# A nanobody interface on a bacterial anti-sigma factor antagonist

An arginine stands out at the edge of an otherwise largely hydrophobic helical surface on the target, a bacterial anti-sigma factor antagonist. This surface and its adjoining loops formed the site for a designed nanobody (VHH). All structures and binding effects described here were model predictions, plausible estimates at best, and none was measured.

Target sequence: MFIKKELSKEQVLLKISLPLDGETAVTFQEYLDELLAGPHKIITFDLTEVKAINSSSLGKILLFRQKLIDQVRTFQIRGCSDQLYSVFKLILFDRIIDIKKERTITI

Starting nanobody: EVQLVESGGGLVQPGGSLRLSCAASGGTISDSVIGWFRQAPGKEREFVAAILIIVNYKAYADSVKGRFTISADNSKNTAYLQMNSLKPEDTAVYYCAKLRSDFSHDWGQGTLVTVSS

Here is the predicted structure of the unmutated complex.
Amino acid sequence: MFIKKELSKEQVLLKISLPLDGETAVTFQEYLDELLAGPHKIITFDLTEVKAINSSSLGKILLFRQKLIDQVRTFQIRGCSDQLYSVFKLILFDRIIDIKKERTITI
Amino acid sequence: EVQLVESGGGLVQPGGSLRLSCAASGGTISDSVIGWFRQAPGKEREFVAAILIIVNYKAYADSVKGRFTISADNSKNTAYLQMNSLKPEDTAVYYCAKLRSDFSHDWGQGTLVTVSS
Repeated sequence: MFIKKELSKEQVLLKISLPLDGETAVTFQEYLDELLAGPHKIITFDLTEVKAINSSSLGKILLFRQKLIDQVRTFQIRGCSDQLYSVFKLILFDRIIDIKKERTITI
Repeated sequence: EVQLVESGGGLVQPGGSLRLSCAASGGTISDSVIGWFRQAPGKEREFVAAILIIVNYKAYADSVKGRFTISADNSKNTAYLQMNSLKPEDTAVYYCAKLRSDFSHDWGQGTLVTVSS
């Protein structure tokens, strides 16, 4: 399940509760496109319940981040499992994306 | 099940170069994250480099940045690690790995690199 929640005029949260794989790829991209077209300056992903992620979905996250930078907008991850966080650290995503395992979100 | 076979290790003098290969079978690498890791005697396995092939995103450990280059050739189903300006500290068994979507890894058997004067 993908749940988009407007936290304020400036911040939106996307909570993802499905594997990010070939079956979810079209829906994931539709949410990314909607967020890119939206007005919020701060986009936060909650990935706490994501139990699988394929290479294509990792690529979507990188491209999404780059597009937000081009729009002078902020991308961050707040909430992911220990296992997913270890994947992000292993490929050094934590050096280019603001990632915290805790779901703490500042409005 | 993807099987990974490393090759290209050997003995080399400081300042020398080696090119490691990671040949995959039983699956393609074009939609994969491939990593290189190394383990020196008495030390834990450490990250060296990774490539997210579909978008050509490359990441390097600070200790090898500027000296090592990771790449992939999809037509040969093979990833490479070009190691230049080798130092004695680079001496280790080098492993390639493919990251699975469930966060587990497929590991190769390793290839020994010895940098000694």

Residues are numbered sequentially along each chain, not by an antibody scheme. Every mutation was made in the nanobody, and each variant was compared with the current lead, initially the starting design.

## The CDR loops across the site

The first variant combined Y57P and H105R. In CDR2, Y57 lay against target L62, I91, F93 and I96 and hydrogen-bonded to the I91 backbone; in CDR3, H105 touched target L90. The pair was predicted to impair binding severely. R105 still reached L90, but P57 retained only L62. Losing the aromatic ring and its hydrogen bond was the likelier cause, although neither mutation was tested alone.

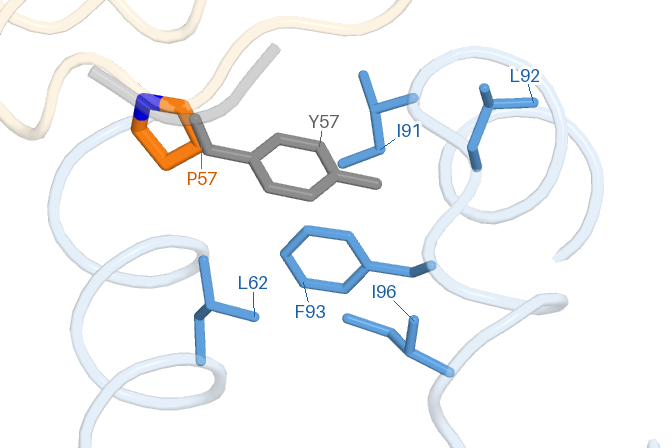
Y57P beside target L62, I91, F93 and I96, with the old side chain gray, the new one orange and target residues blue. In every panel, a dashed line is a polar contact in that particular model; the description keeps to bonds found in a majority of the models.

L52I and F103N came next. L52 in CDR2 met target S55 and L58, while F103 in CDR3 nestled among target K51, A52, I53, Q83, L84 and V87. This variant was a poorer predicted binder. I52 traded S55 for target F93, N103 merely grazed target S86 and V87, and binder L99 and S101 lost their contacts. A small polar residue probably could not hold CDR3 in place as the ring had.

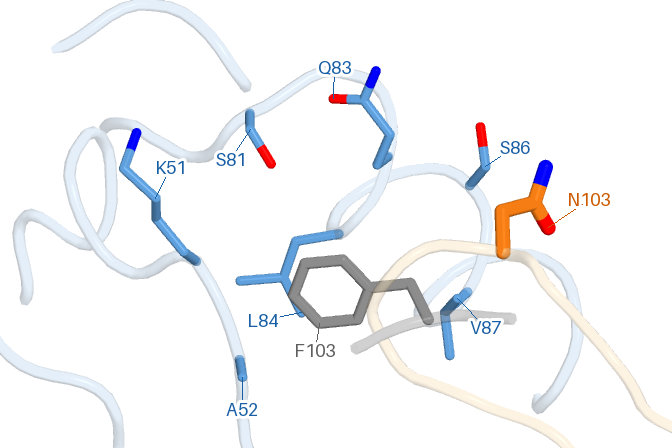
F103N with target K51, A52, Q83, L84 and V87.

S101R altered a CDR3 serine that touched target N54 and shared a main-chain hydrogen bond with target I53. The mutation was expected to hurt. Arginine kept that bond and formed a salt bridge with target D21, but the N54 contact disappeared, as did that between binder Y57 and target I96. An exposed salt bridge may have been too little compensation.

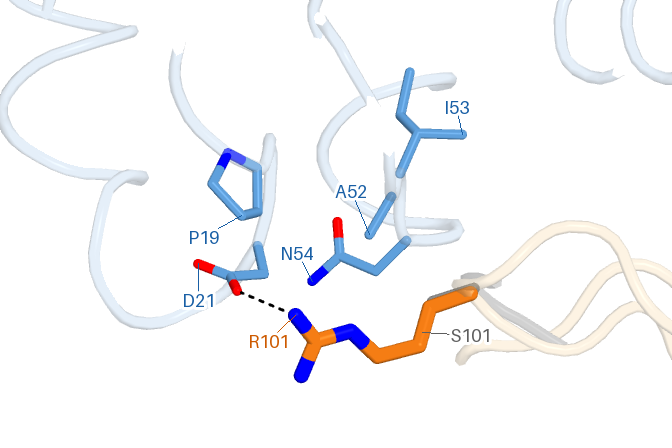
S101R near target D21, I53 and N54.

Two CDR2 residues changed together in I54L and A59D; I54 had rested on target S56, and A59 on target L92. By the model, the variant was far less likely to bind. It could not be placed reliably on the target. A carboxylate against leucine would be costly to desolvate, but this explanation remained conjecture.

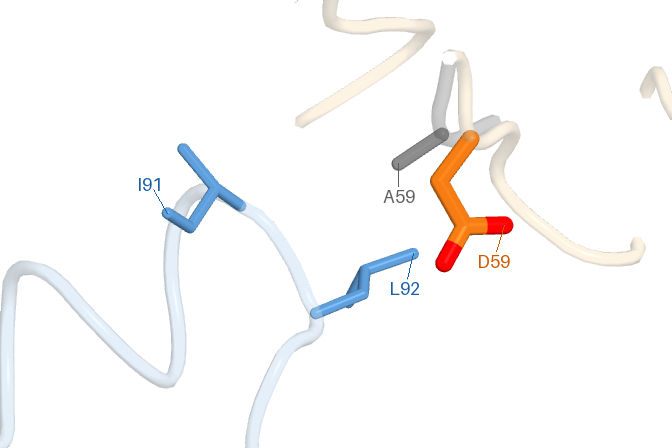
A59D with target I91 and L92.

In CDR1, D31Q and S32R replaced an aspartate joined to target S55 by a backbone hydrogen bond and a serine that only brushed S55. The result was a much poorer predicted binder. Both interactions persisted, so the contacts did not explain the loss.

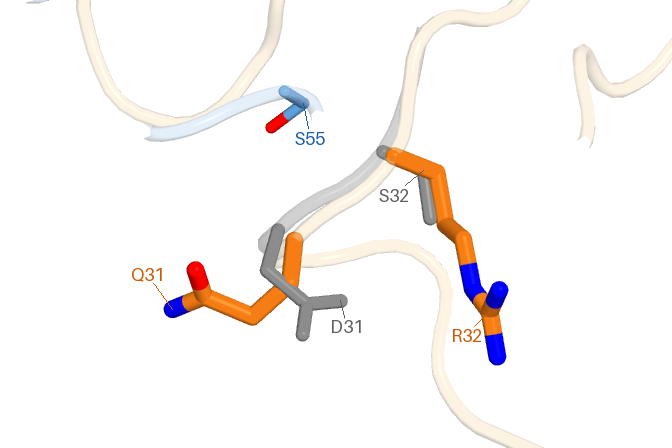
D31Q and S32R beside target S55.

## CDR2 and CDR3 on the helical face

Y57W enlarged the ring that met target L62, I91, F93 and I96. It was predicted to improve binding, and the variant became the current lead. Tryptophan kept the hydrogen bond to the I91 backbone and the contacts with L62, F93 and I96, though it no longer packed against I91. Its broader indole plausibly covered this hydrophobic patch more fully.

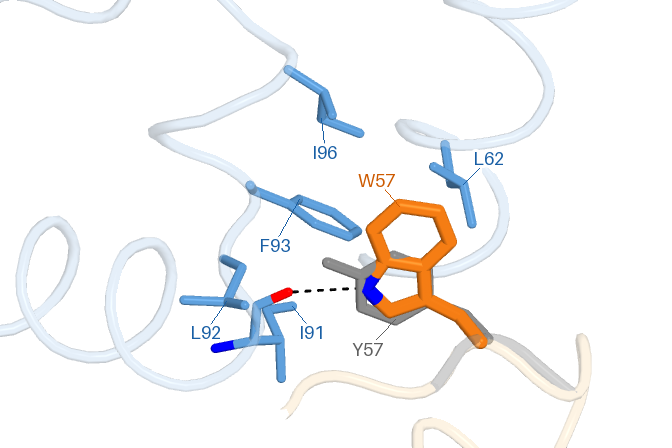
Y57W among target L62, I91, F93 and I96.

L99F put a ring in place of a CDR3 leucine that leaned on target V87. The model made this variant less likely to bind. F99 still met V87, and binder D31 gained a hydrogen bond to the target S56 backbone, but binder F103 lost contact with target I53. The added bulk may have nudged F103 out of position.

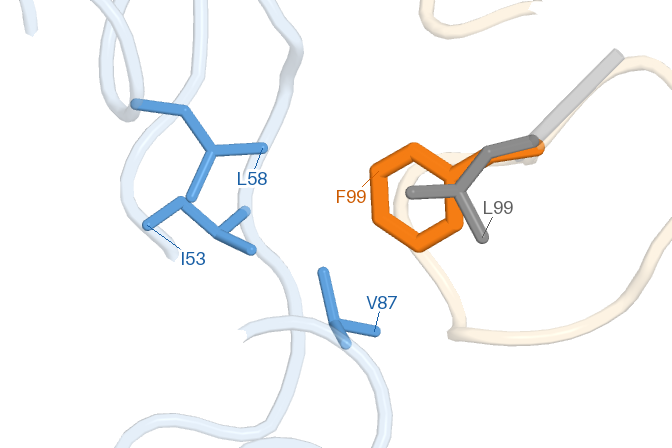
L99F near target I53, L58 and V87.

L52F and F103W enlarged both the leucine against target S55 and L58 and the ring between target residues 51–53 and the helix bearing V87. Together they were expected to hurt badly. The nanobody shifted: F52 moved to target G59 and L62, W103 moved to target L90, and binder F37, I54 and V55 lost their contacts. Despite a few gains elsewhere, one or both rings appeared too large for the original arrangement.

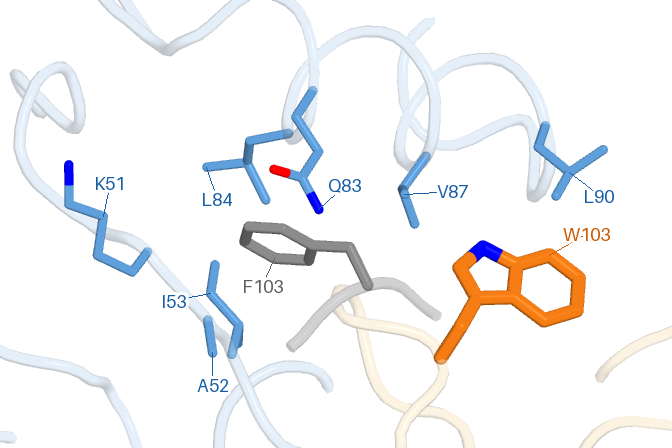
F103W with target A52, I53, V87 and L90.

D31G was then paired with S101R, at positions that made backbone hydrogen bonds to target S55 and I53, respectively. Binding was predicted to be greatly impaired. Both bonds survived, and R101 formed its salt bridge with target D21 while touching I53 and N54. The contacts offered no explanation, though glycine may have loosened CDR1.

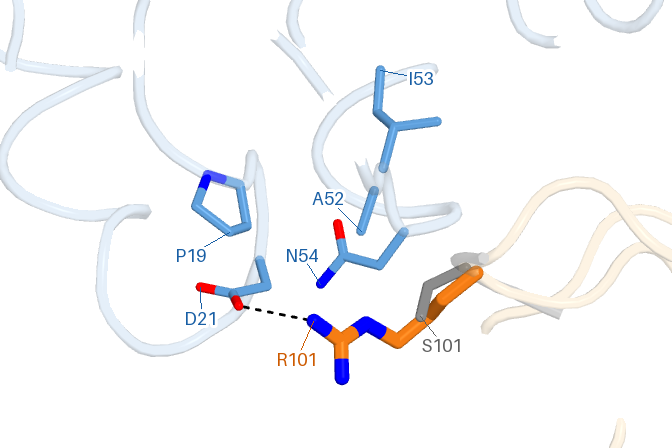
S101R with target D21, A52, I53 and N54.

## CDR3 beside target residues 50 to 54

F103L substituted an aliphatic side chain for the ring spanning target K51, A52 and I53 on one side and Q83, L84 and V87 on the other. This single mutation gave a far poorer predicted binder. Leucine kept the three helix contacts and lost all three on the loop. Hydrophobicity alone seemed insufficient without the reach to bridge both sides.

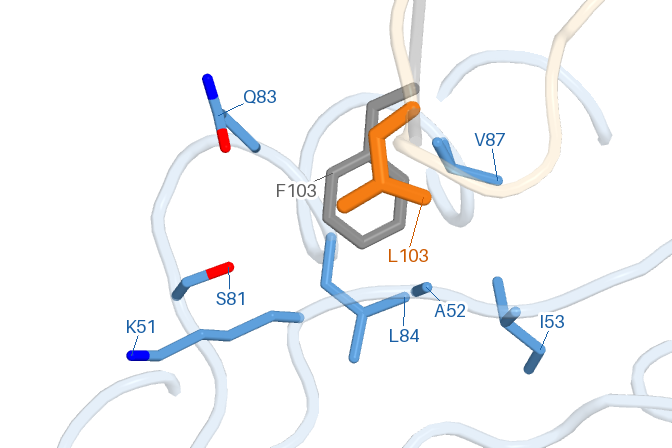
F103L between target K51, A52 and I53 and target Q83, L84 and V87.

S101W placed a bulky ring at the serine that touched target N54 and bonded to the I53 backbone. It was expected to hurt considerably. The main-chain bond held and binder V33 gained contact with target I91, but W101 did not engage N54. The indole apparently found no useful surface to cover.

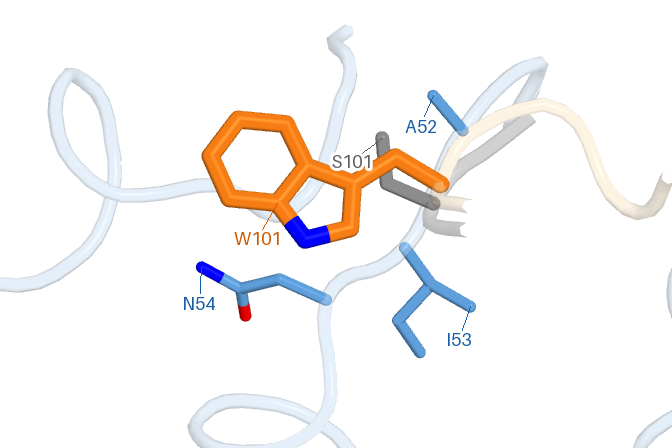
S101W beside target A52, I53 and N54.

S101Y offered a smaller ring at the same serine beside target I53 and N54. This variant was much less likely to bind, by the model. Tyrosine preserved both interactions, leaving no lost contact to blame. Taken with S101W, the result suggested that aromatic bulk suited this position poorly.

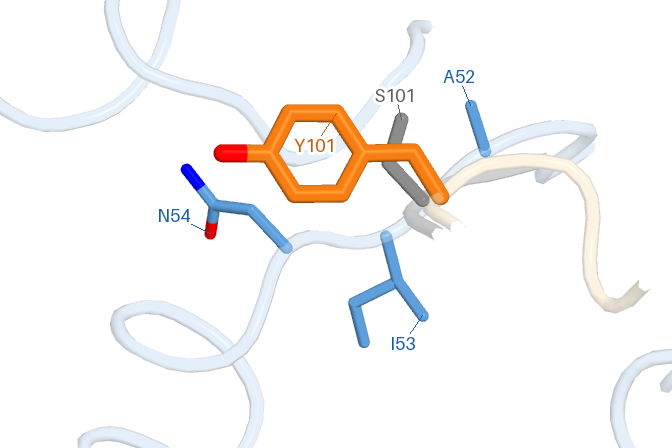
S101Y beside target A52, I53 and N54.

S101E and F103Y changed that serine along with the ring bridging the target's loop and helix. The combination was a better predicted binder and became the current lead. Y103 kept every phenylalanine contact and added hydrogen bonds to the backbone of target V50 and A52. E101 retained the main-chain bond and lay against target I53 and N54, despite the nearby negative charge of target D21. Binder A50 also gained contact with target L90. The tyrosine hydroxyl offered an attractive explanation, but the two mutations were not separated.

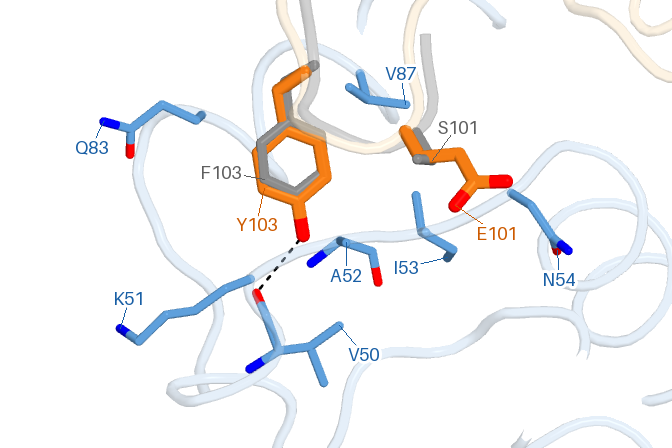
F103Y and S101E with target V50, A52, I53, N54 and V87.

## CDR1 and the surface around target L90

S32D introduced a charge at the CDR1 serine that skimmed target S55. The mutation was predicted to impair binding sharply. D32 remained just as peripheral, while binder A50 lost contact with target L90. That small difference hardly accounted for the result, which may have reflected an effect on CDR1 shape.

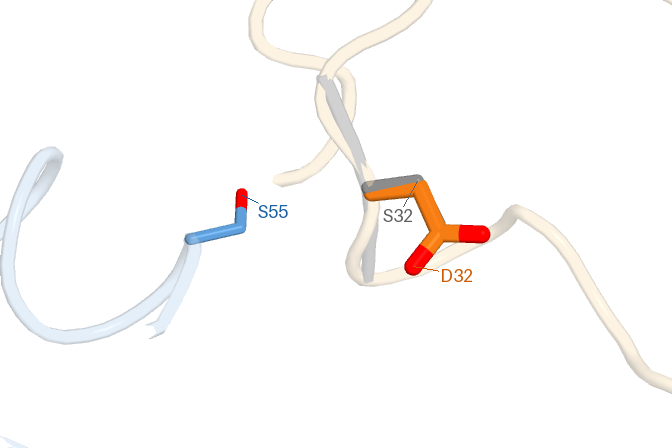
S32D next to target S55.

V33W enlarged a CDR1 valine lying just within reach of target S55, L58, L90 and I91. The model judged the variant far less likely to bind. W33 contacted I91 and made a backbone hydrogen bond to S55. However, binder F47 moved from L90 to target L92, binder A50 left L90, and W57 lost its bond to the I91 backbone. The indole probably acted as a wedge.

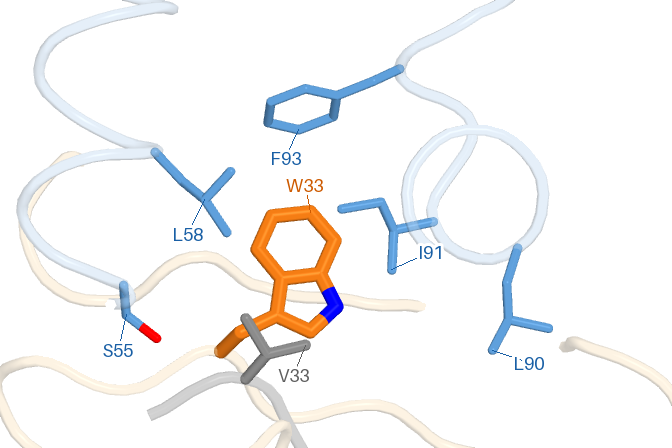
V33W among target S55, L58, L90 and I91.

S104G and H105K altered two CDR3 residues at the margin: S104 had no consistent partner, and H105 by then only grazed target L90. The pair was expected to help and was carried into the current lead. Neither position gained a contact, although binder V33 now settled against target I91. Any benefit was presumably indirect, perhaps through the conformation of CDR3.

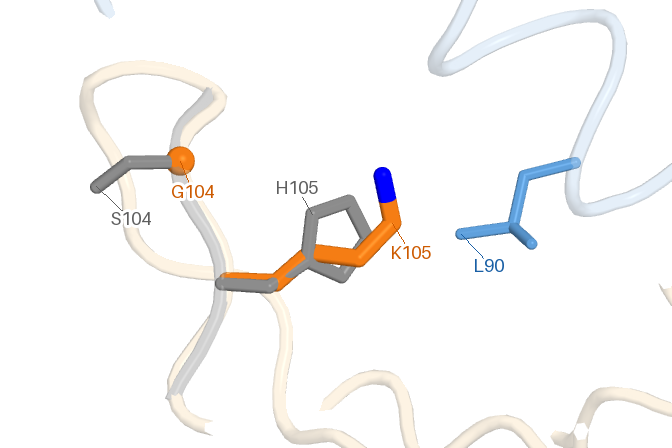
H105K and S104G near target L90.

## The groove around binder position 103

D31E was combined with Y103P. D31 now only brushed target S55, whereas Y103 bridged the target's loop and helix and bonded to the V50 and A52 backbone. The variant was a much poorer predicted binder. No dependable binding orientation emerged. Proline, which removes the ring and constrains the backbone, was the more probable cause.

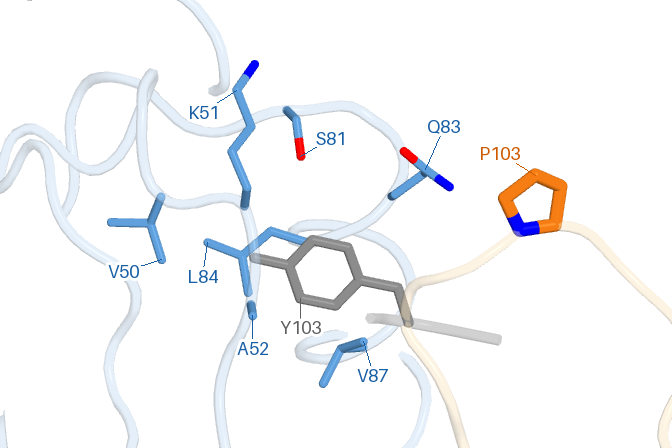
Y103P, laid onto the earlier design's pose, with target V50, A52, Q83 and V87.

E101D and Y103G shortened the glutamate against target I53 and N54 and removed the tyrosine side chain from the same groove. These mutations were expected to hurt greatly. D101 kept the I53 and N54 interactions and binder L99 gained target L90, but G103 made only a glancing contact with target V87. As with F103L, the likely cost was a groove no longer bridged.

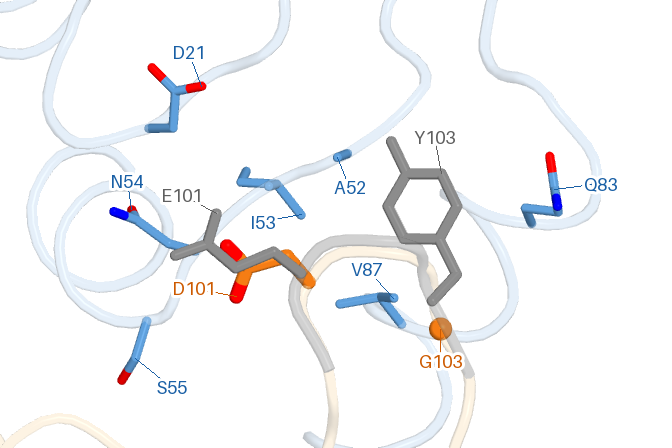
Y103G and E101D with target A52, I53, N54 and V87.

## What the target favors

The best design carried Y57W, S101E, F103Y, S104G and H105K. It was a far better predicted binder than the starting nanobody, and its interface was modelled with confidence.

Final nanobody: EVQLVESGGGLVQPGGSLRLSCAASGGTISDSVIGWFRQAPGKEREFVAAILIIVNWKAYADSVKGRFTISADNSKNTAYLQMNSLKPEDTAVYYCAKLREDYGKDWGQGTLVTVSS

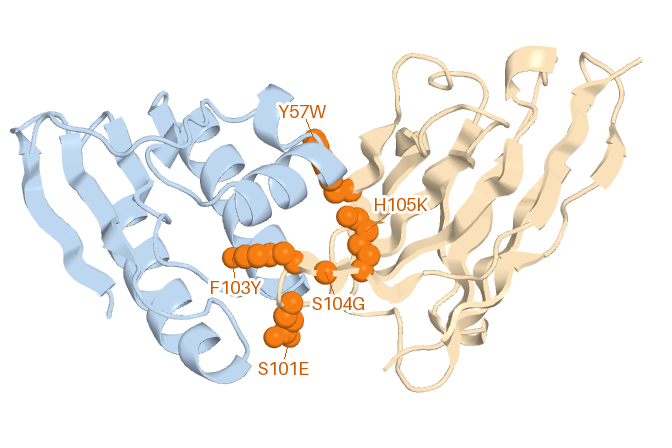
The final complex, with the target pale blue, the binder pale orange and side chains that differ from the start as orange spheres.

The predictions favored two aromatic anchors. At binder position 57, tryptophan covered target L62, F93 and I96 and bonded to the I91 backbone. At position 103, phenylalanine or tyrosine spanned the gap from target K51, A52 and I53 to Q83, L84 and V87, with tyrosine adding backbone hydrogen bonds. Beside it, position 101 paired with the I53 main chain and accommodated serine or, alongside Y103, glutamate.

Around these anchors, the favored design kept aliphatic side chains at binder V33, L52, I54, V55, A59 and L99. Binder F37, F47 and A50 covered target L90, and framework D62 formed a salt bridge with the target's peripheral arginine, R95.

The predictions argued against shrinking either anchor, placing aromatic bulk at binder positions 33, 99 or 101, using arginine at 101 to reach target D21, or introducing aspartate at 32. Variants with proline at either anchor, tryptophan at 103 or aspartate at 59 also fared badly in the model, although each carried a second mutation.